The target is the Fe2OG dioxygenase domain-containing protein from Corynebacterium.

Target sequence: MLFDDLPRPAVRVTDGVAHLPGWLPPPRQRDLVERAREIARLVAGTPVAMHRPTVGSGQMSVWMMTLGRFWRTRPYGYVAEVDGTAVPPIPGPWQELAQAAVRAAADVDETLRPWAENFRAEVALVNYYPPGARMGMHVDADEASAAPVVSLSVGDEALFRIGGTQHRNRPWDDIALLSGDLVVFGGPKRRAYHGVPAVRAGTLPDGCGLHEGRLNVTLRQLAD

Starting nanobody, numbered sequentially rather than by an antibody scheme: EVQLVESGGGLVQAGDSLRLSCTASGRTFSKYAMAWFRQAPGKEREFVSVIRWSSGSTDYADSVRGRFSISADSAKNTVYLQMNSLKPEDTAVYYCAVNKDSDRAIGPNTFLIDHWGQGTQVTVSS

Predicted starting complex, target first:
């Protein structure tokens, strides 16, 4: 009902960070989730399967898989194949979505405008947050390109935190990301520390494609 | 539409056995995989066991391997979980799960699961 929804306008949160609430309508949220699930099932049990990365002596609480290219640490680099298994390609509709997202964000934040007509998604990270999962502060530094990161959210409400480029500590901008929200960050914030310190379990809307948890898809360009 | 109904839960003592049943309805699910998951209070839902119709293969979480046994009656569209040598840490709500279009990828990642039952409570007292 109209009375229960306060407006959440598109906003430049800070220079280089655009938040477009509800940008992905429910049918497209379902399409994103279903396609991600299909791919995750297809690659299960292979070297490119969705997995929980190791951090120190433990594991992250988030399940992750990469499309387009896979980041390898020995030797360092993006590869199209791991142990004879091809990295799944980014779906064509996701390429279109990423390009539309950068155009929309460029209308909100002029620092993103250089990419509005030429952004190419070359890597997608698909992140599944089980209820209560979180992600620590980090920098997306593995790509040589200065192009922005496109971030799409479906499911439970998440607190998205983005700070500066020098360290992971305060000050931060905190953004509540609801199902269907788009964030694009680039320009002076392309190399900013960011994370998801909290996910509010059970807040997901009906019809988003998930029964629990949160799906996040980030789309990135590797080279200029 | 797929419906999954679990039964057979209850209160038992450590060392006891219990047998859970999951009866499934719907056209497509009986040709794929059926699995058991469990969720203790305050914990993430975790994989327990799976049986795959296509290959007849089974698998188990390490915490239950050797104590639990999964089996199926395809004529009844029913999957069973025989739980022997029960421990207090086995206390949880047990859920039946299925992927309606594929028998692959049932495991610890719950993102991959299409359908869940309502659950049945198992309580193991010390």
């Amino acid at each position: 009902m109209l009375f229960d929804d306060l407006p959440r306008p598109a906003v430049r949160v800070t220079d280089g960070v655009a938040h477009l609430p509800g940008w992905l309508p429910p049918p497209r949220q379902r399409d994103l989730v279903e396609r991600a699930r299909e791919i995750a099932r297809l690659v299960a049990g292979t070297p490119v399967a969705m997995h929980r990365p190791t951090v120190g002596s433990g594991q992250m609480s988030v399940w992750m898989m990469t499309l387009g290219r896979f980041w390898r640490t020995r030797p360092y680099g993006y590869v199209a194949e791991v142990d004879g298994t091809a990295v799944p390609p980014i779906p064509g509709p996701w390429q279109e979505l990423a390009q539309a997202a950068v155009r929309a964000a460029a209308d909100v934040d002029e620092t993103l405008r250089p990419w509005a007509e030429n952004f190419r998604a070359e890597v997608a990270l698909v992140n599944y947050y089980p209820p209560g999962a979180r992600m620590g502060m980090h920098v997306d530094a593995d790509e040589a390109s200065a192009a922005p990161v496109v971030s799409l959210s479906v499911g439970d409400e998440a607190l998205f935190r983005i700070g500066g480029t020098q360290h992971r500590n305060r000050p931060w901008d905190d953004i509540a990301l609801l199902s269907g929200d788009l964030v694009v960050f680039g320009g002076p914030k392309r190399r900013a520390y960011h994370g998801v310190p909290a996910v509010r379990a059970g807040t997901l809307p009906d019809g988003c494609g998930l029964h629990e948890g949160r799906l996040n898809v980030t789309l990135r360009q590797l080279a200029d | 539409e797929v419906q999954l109904v679990e039964s057979g839960g209850g209160l038992v003592q450590a060392g006891d056995s219990l047998r859970l049943s999951c009866t499934a309805s719907g056209r497509t699910f009986s040709k794929y995989a059926m699995a058991w998951f469990r969720q203790a209070p305050g914990k993430e839902r975790e994989f327990v066991s799976v049986i795959r119709w296509s290959s007849g293969s089974t698998d188990y979480a390490d915490s239950v391997r050797g104590r639990f046994s999964i089996s199926a009656d395809s004529a009844k569209n029913t999957v069973y979980l025989q739980m022997n040598s029960l421990k207090p840490e086995d206390t949880a709500v047990y859920y039946c799960a299925v992927n309606k279009d594929s028998d692959r990828a049932i495991g610890p990642n719950t993102f991959l699961i299409d359908h869940w039952g309502q659950g049945t409570q198992v309580t193991v007292s010390s």

All structures and binding outcomes described here are computed predictions, not measurements.

Problem: What happens when the nanobody's CDR3 loop takes D101N and I113F, removing a negative charge and adding an aromatic ring?

Solution: Predicted affinity rises, and this design becomes the current lead. Binder Asp101 has no stable contact, whereas Asn101 grazes target Arg41. Binder Ile113 brushes target Arg37, Arg41 and His211, and Phe113 brushes only Arg37. Nearby, binder Asp114 settles against target Arg37, while binder Ala105 leaves Arg41. These small shifts do not clearly explain the gain.

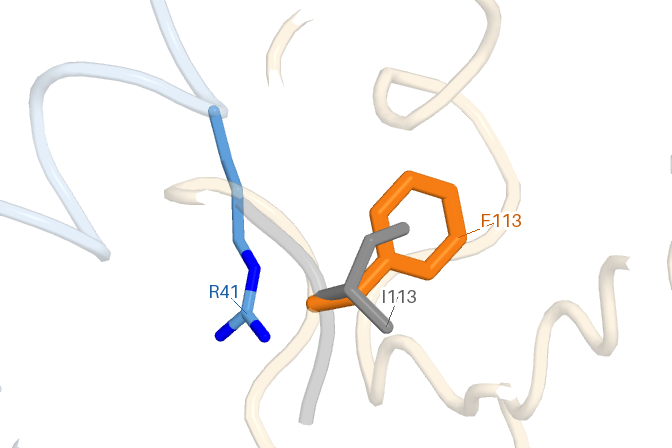
I113F near target Arg41, with the old side chain gray, the new one orange and target residues blue. These views use one predicted model apiece and draw its polar contacts as dashes; a bond that most other predictions lack is treated as absent in the text.

Problem: How does the current lead respond to T110V and L112G, also in CDR3?

Solution: The predicted loss is large, and no reliable binding arrangement emerges. In the lead, Leu112 rests on Ala40 and Arg41 of a target helix, with a backbone hydrogen bond to Arg41, while binder Thr110 lightly touches target Tyr128 and Glu212. Glycine removes a packing side chain and may loosen the loop, and valine removes a hydroxyl. Either could contribute.

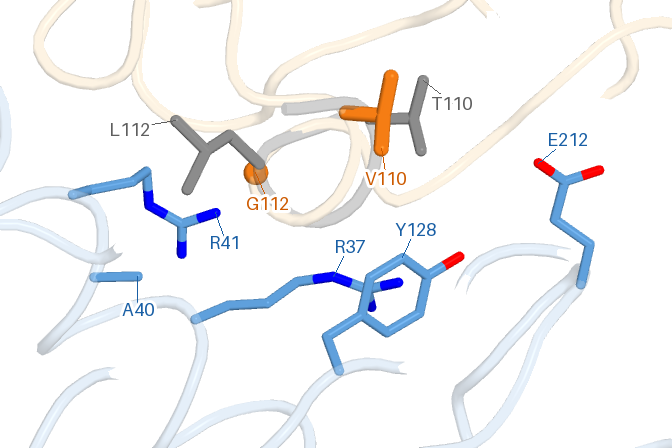
T110V and L112G with target Arg37, Ala40, Arg41, Tyr128 and Glu212.

Problem: What do two small polar residues, T110N and F111S, do in this stretch?

Solution: The design ranks far worse and cannot be placed with confidence. Binder Phe111 normally nestles among target Ala36, Arg37, Ala40, Met50, Tyr128, Leu210 and Leu215, with a backbone hydrogen bond to Arg37. Serine is probably too small and polar for this largely hydrophobic pocket, though Asn110 may share the blame.

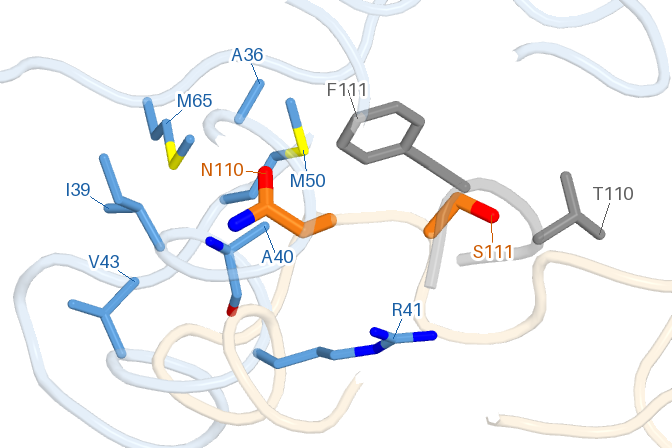
T110N and F111S overlaid on the lead's pose, near target Ala36, Ala40 and Met50.

Problem: Does it matter if L112Y adds a ring while F113Q removes one?

Solution: Predicted affinity is about unchanged, so the current lead stays. Binder Tyr112 keeps leucine's contacts and extends to target Ala44, while Gln113, like phenylalanine, only grazes target Arg37. Binder Thr110 gains hydrogen bonds to target Tyr128 and Glu212, and binder Asp114 trades packing on Arg37 for a salt bridge. Binder Asn99 and Arg104, however, lose their hydrogen bonds to the target, which may offset these additions.

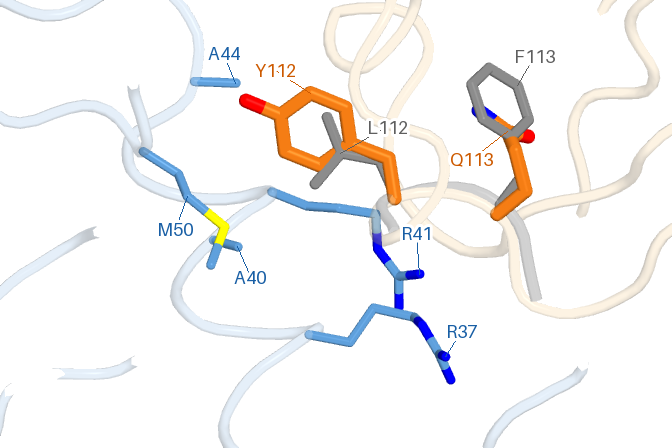
L112Y and F113Q with target Arg37, Ala40, Arg41 and Ala44.

Problem: What if N101D restores the original aspartate and F111L replaces a ring with a branched hydrocarbon?

Solution: The design ranks about the same and is not kept. Binder Leu111 retains the backbone hydrogen bond to target Arg37 but packs only against Met50 and Tyr128, and binder Asp101 still skims target Arg41. The Thr110 hydrogen bonds reappear, while binder Asn99, Arg104 and Asp114 shed some contacts. A smaller side chain seems acceptable at 111 if it stays hydrophobic.

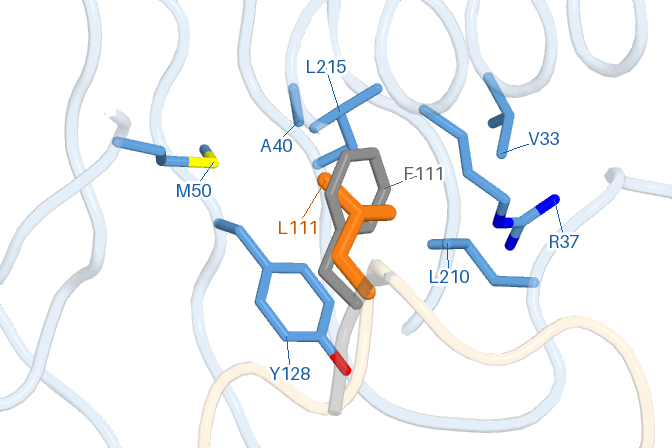
F111L among target Arg37, Ala40, Met50, Tyr128, Leu210 and Leu215.

Problem: How do two new CDR3 charges, N99D and N109R, affect the prediction?

Solution: Predicted affinity falls sharply, leaving no trustworthy model of the complex. In the lead, Asn99 packs against and hydrogen-bonds to target Arg41, and binder Asn109 lies against Trp63 on a target strand. Aspartate looks a reasonable partner for Arg41, so the long, charged Arg109 is the likelier culprit, although the pair cannot prove it.

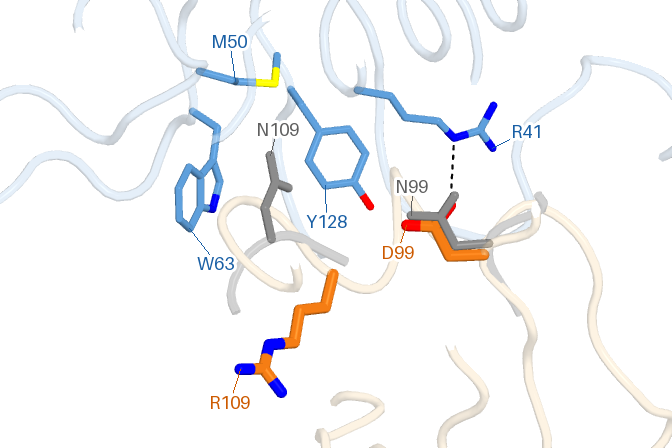
N99D and N109R with target Arg41, Met50, Trp63 and Tyr128.

Problem: What comes of the hydrophobic pair K100L and N109I?

Solution: It brings a large predicted loss. Binder Ile109 reaches beyond target Trp63 to Met50 and Tyr128, and binder Thr110 gains its hydrogen bonds. Yet binder Leu100 loses lysine's faint contact with target Arg41, and Leu112 no longer packs there. The contacts do not readily explain so large a drop, a reminder that extra packing need not improve a design.

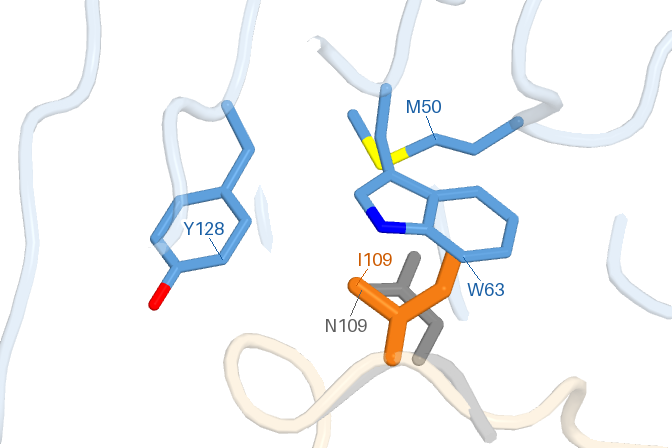
N109I beside target Met50, Trp63 and Tyr128.

Problem: Where does the design rank when F113H accompanies the charge reversal D114R?

Solution: It ranks far worse. Binder Arg114 still packs against target Arg37 and gains a salt bridge to Glu34 and a backbone hydrogen bond to His211, but aspartate's salt bridge to target Arg41 is gone. Binder His113 makes only glancing contacts, and binder Arg104 loses its hydrogen bond. A positive charge beside the target's arginines plausibly costs more than the new bonds repay.

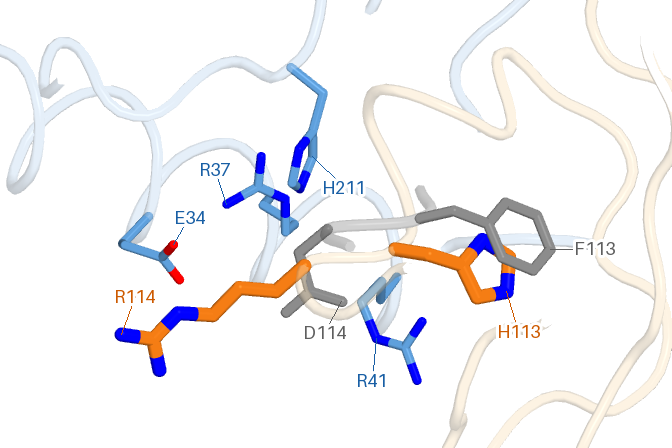
F113H and D114R with target Glu34, Arg37, Arg41 and His211.

Problem: What is the effect of K100R, which keeps a charge, together with T110I, which drops a hydroxyl?

Solution: Predicted affinity decreases. Binder Arg100 skims target Arg41 just as lysine does. Binder Ile110 now presses on target Glu212, which threonine only brushes. A hydrocarbon against a carboxylate may shield the charge from water without offering a hydrogen bond, though this substitution is not tested alone.

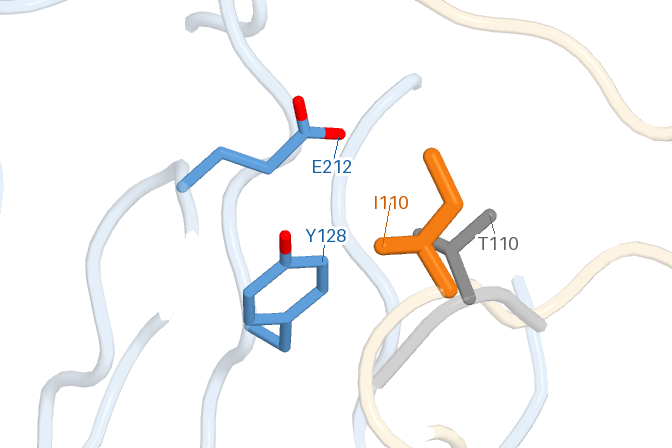
T110I beside target Tyr128 and Glu212.

Problem: How does a design with F111N and D114Y fare?

Solution: Predicted affinity falls steeply, and the nanobody's placement becomes uncertain. Binder Asn111 lacks the hydrophobic bulk that phenylalanine brings to the pocket, and the neutral Tyr114 cannot form a salt bridge with target Arg41. Losing both features probably explains the result.

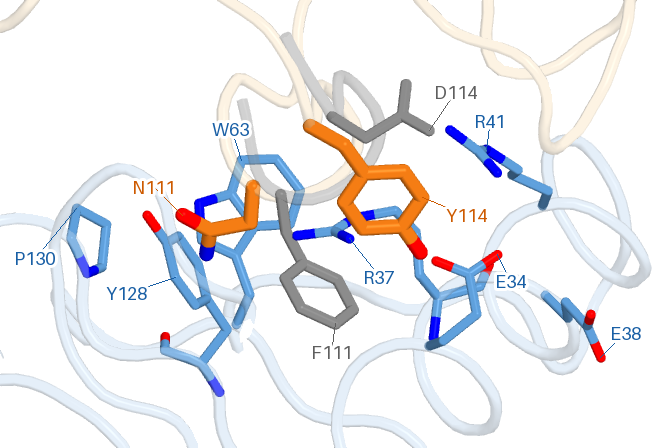
F111N and D114Y overlaid on the lead's pose, near target Arg37, Arg41 and Tyr128.

Problem: What follows from the longer polar side chains of T110Q and F111E?

Solution: A large predicted loss follows, with no dependable bound structure. Binder Glu111 would have to bury a charge where phenylalanine meets target Met50, Leu210 and Leu215, which is usually costly. Gln110 also needs more room than threonine beside target Tyr128 and Glu212.

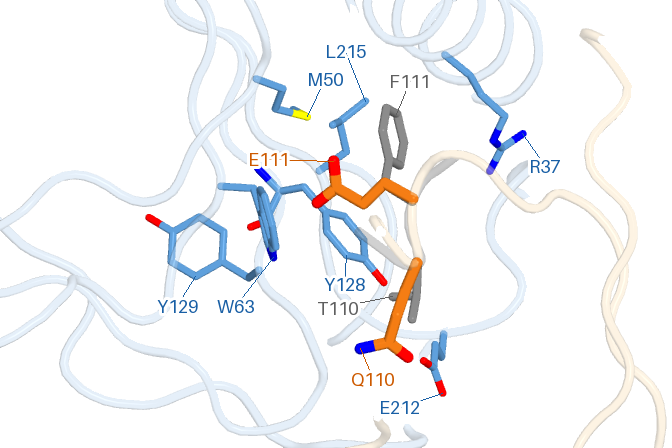
T110Q and F111E overlaid on the lead's pose, near target Met50, Tyr128, Glu212 and Leu215.

Problem: What happens when N109R is paired with D114T?

Solution: This design ranks far worse, and its binding arrangement is unresolved. Binder Thr114 lacks the charge that pairs with target Arg41, while Arg109 replaces the compact asparagine against target Trp63. Both designs containing Arg109 fare badly, suggesting a poor fit, but each carries another substitution.

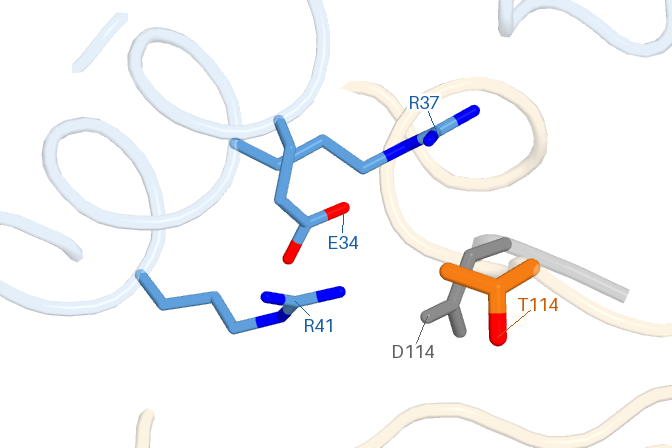
D114T with target Glu34, Arg37 and Arg41.

Problem: How do a different ring, F111H, and a neighbouring charge, L112R, compare with the current lead?

Solution: Predicted affinity decreases greatly, and no convincing complex forms. Histidine is aromatic but much more polar than phenylalanine, so it may suit the target pocket poorly. Binder Arg112 would also put a positive charge where leucine lies against target Ala40 and Arg41, inviting repulsion.

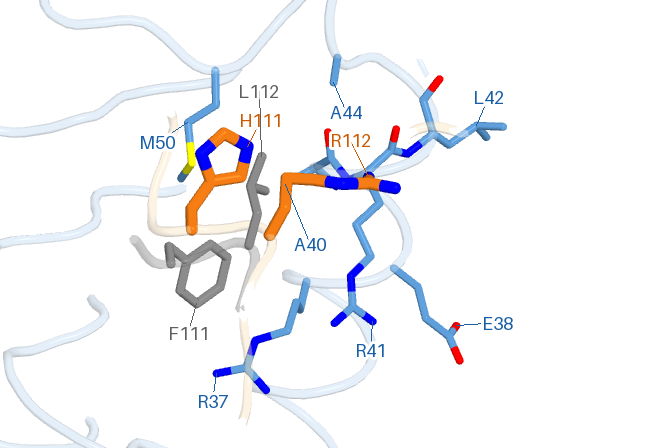
F111H and L112R overlaid on the lead's pose, near target Arg37, Ala40, Arg41 and Met50.

Problem: Earlier in CDR3, what results from shortening one side chain with R104T and enlarging the next with A105V?

Solution: The result is a predicted gain, and both substitutions join the current lead. Binder Arg104 hydrogen-bonds to the backbone of target Leu42, and Thr104 bonds to that of Arg41 instead. Where binder Ala105 has no lasting contact, Val105 rests on Ala44 and Gly45 in a target loop. Binder Asp114 stops packing against target Arg37. Valine plausibly covers the surface those small loop residues leave open, and removing a positive charge near Arg41 may also help.

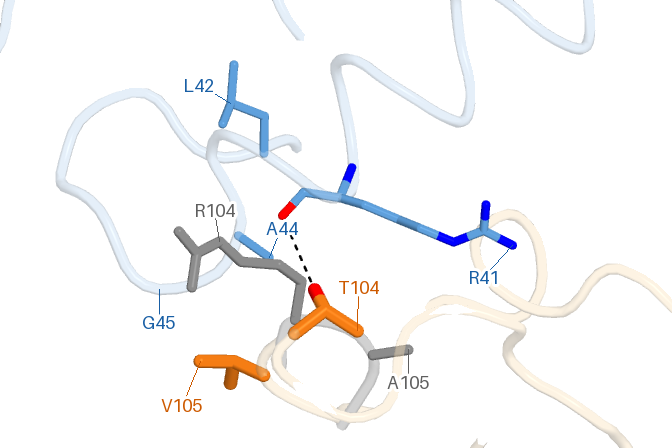
R104T and A105V with target Arg41, Leu42, Ala44 and Gly45.

Problem: What do V105W and F111Q do to this new lead?

Solution: They cause a large predicted loss, with no credible placement on the target. Binder Gln111 offers an amide to the hydrophobic pocket, echoing the other polar replacements there. Trp105 may also be too bulky for valine's place on target Ala44 and Gly45, but its effect cannot be separated.

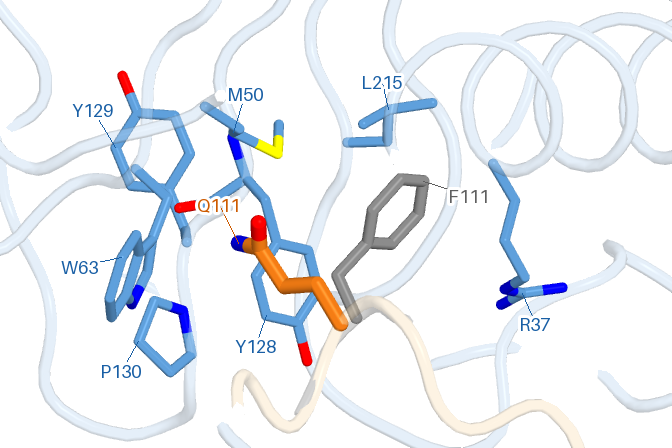
F111Q overlaid on the lead's pose, near target Arg37, Met50, Tyr128 and Leu215.

Problem: How does the ranking move if N99F introduces a phenylalanine and F113A takes one away?

Solution: The design ranks worse. Binder Phe99 gives up asparagine's hydrogen bond to target Arg41 and finds no stable contact in return, while binder Ala113 still grazes target Arg37. Binder Thr104 gains packing on Arg41, but Val105 slips off target Gly45 and Leu112 off target Ala40. The loop appears to sit less snugly along the target.

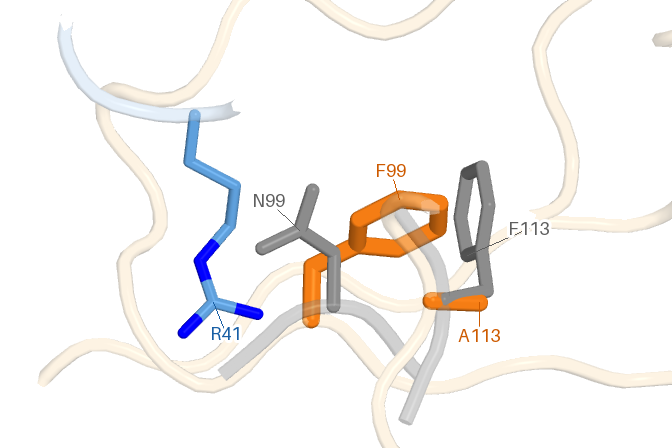
N99F and F113A with target Arg41.

Problem: What about a flexible nonpolar side chain, N99M, combined with an acidic one, S102E?

Solution: Predicted affinity increases, making this the current lead. Binder Met99 replaces the hydrogen bond to target Arg41 with packing, and binder Thr104 packs there too. Methionine may mould itself to the arginine in a way that rigid phenylalanine cannot. Binder Glu102 has no persistent contact, though its charge could favor this arginine-bearing surface from a distance. Neither substitution can claim the gain alone.

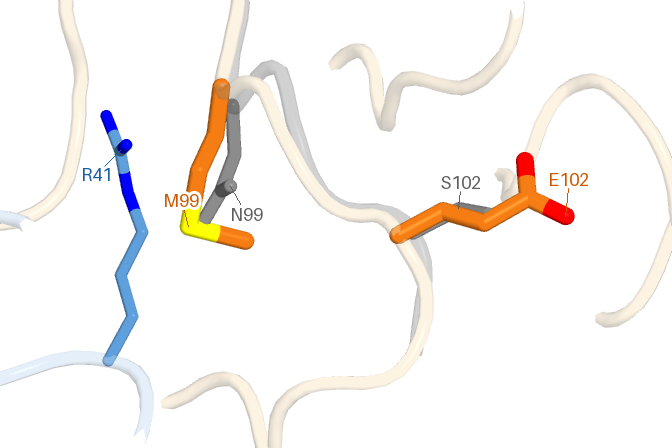
N99M and S102E with target Arg41.

This last design is the best overall. It carries N99M, D101N, S102E, R104T, A105V and I113F, ranks far better than the start, and has a confidently predicted interface.

Final sequence: EVQLVESGGGLVQAGDSLRLSCTASGRTFSKYAMAWFRQAPGKEREFVSVIRWSSGSTDYADSVRGRFSISADSAKNTVYLQMNSLKPEDTAVYYCAVMKNEDTVIGPNTFLFDHWGQGTQVTVSS

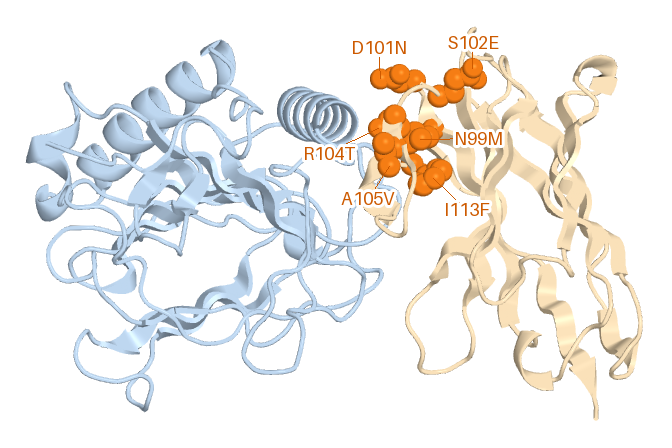
The whole final complex, with the target pale blue, the binder pale orange and side chains that differ from the start as orange spheres.

The predictions favor a binder that fills the pocket around target Met50 and Tyr128 with a hydrophobic residue at 111, either phenylalanine or, apparently, leucine. Beside it, leucine or tyrosine at 112 lies along the target helix, and binder Pro108 and Asn109 cover target Trp63. An acidic residue suits position 114: in the final model, Asp114 forms salt bridges with target Arg37 and Arg41, despite the like charge of target Glu34 nearby, which pairs with binder Lys100. The framework adds support, with binder Glu44 and Arg45 pairing with target Arg52 and Glu212, respectively, and binder Trp116 resting on target His211.

The predicted gains come from keeping that core and adjusting its edges, ending with flexible Met99 and compact Thr104 against target Arg41 and a modest hydrophobic residue, Val105, over target Ala44 and Gly45. Binder positions 101, 102 and 113 make little direct contact. Because substitutions come in pairs, the cautions are inferences, the firmest being to avoid polar or charged residues at 111. The predictions also disfavor designs that replace Asn109, Thr110 or Asp114, or that put glycine or arginine at 112.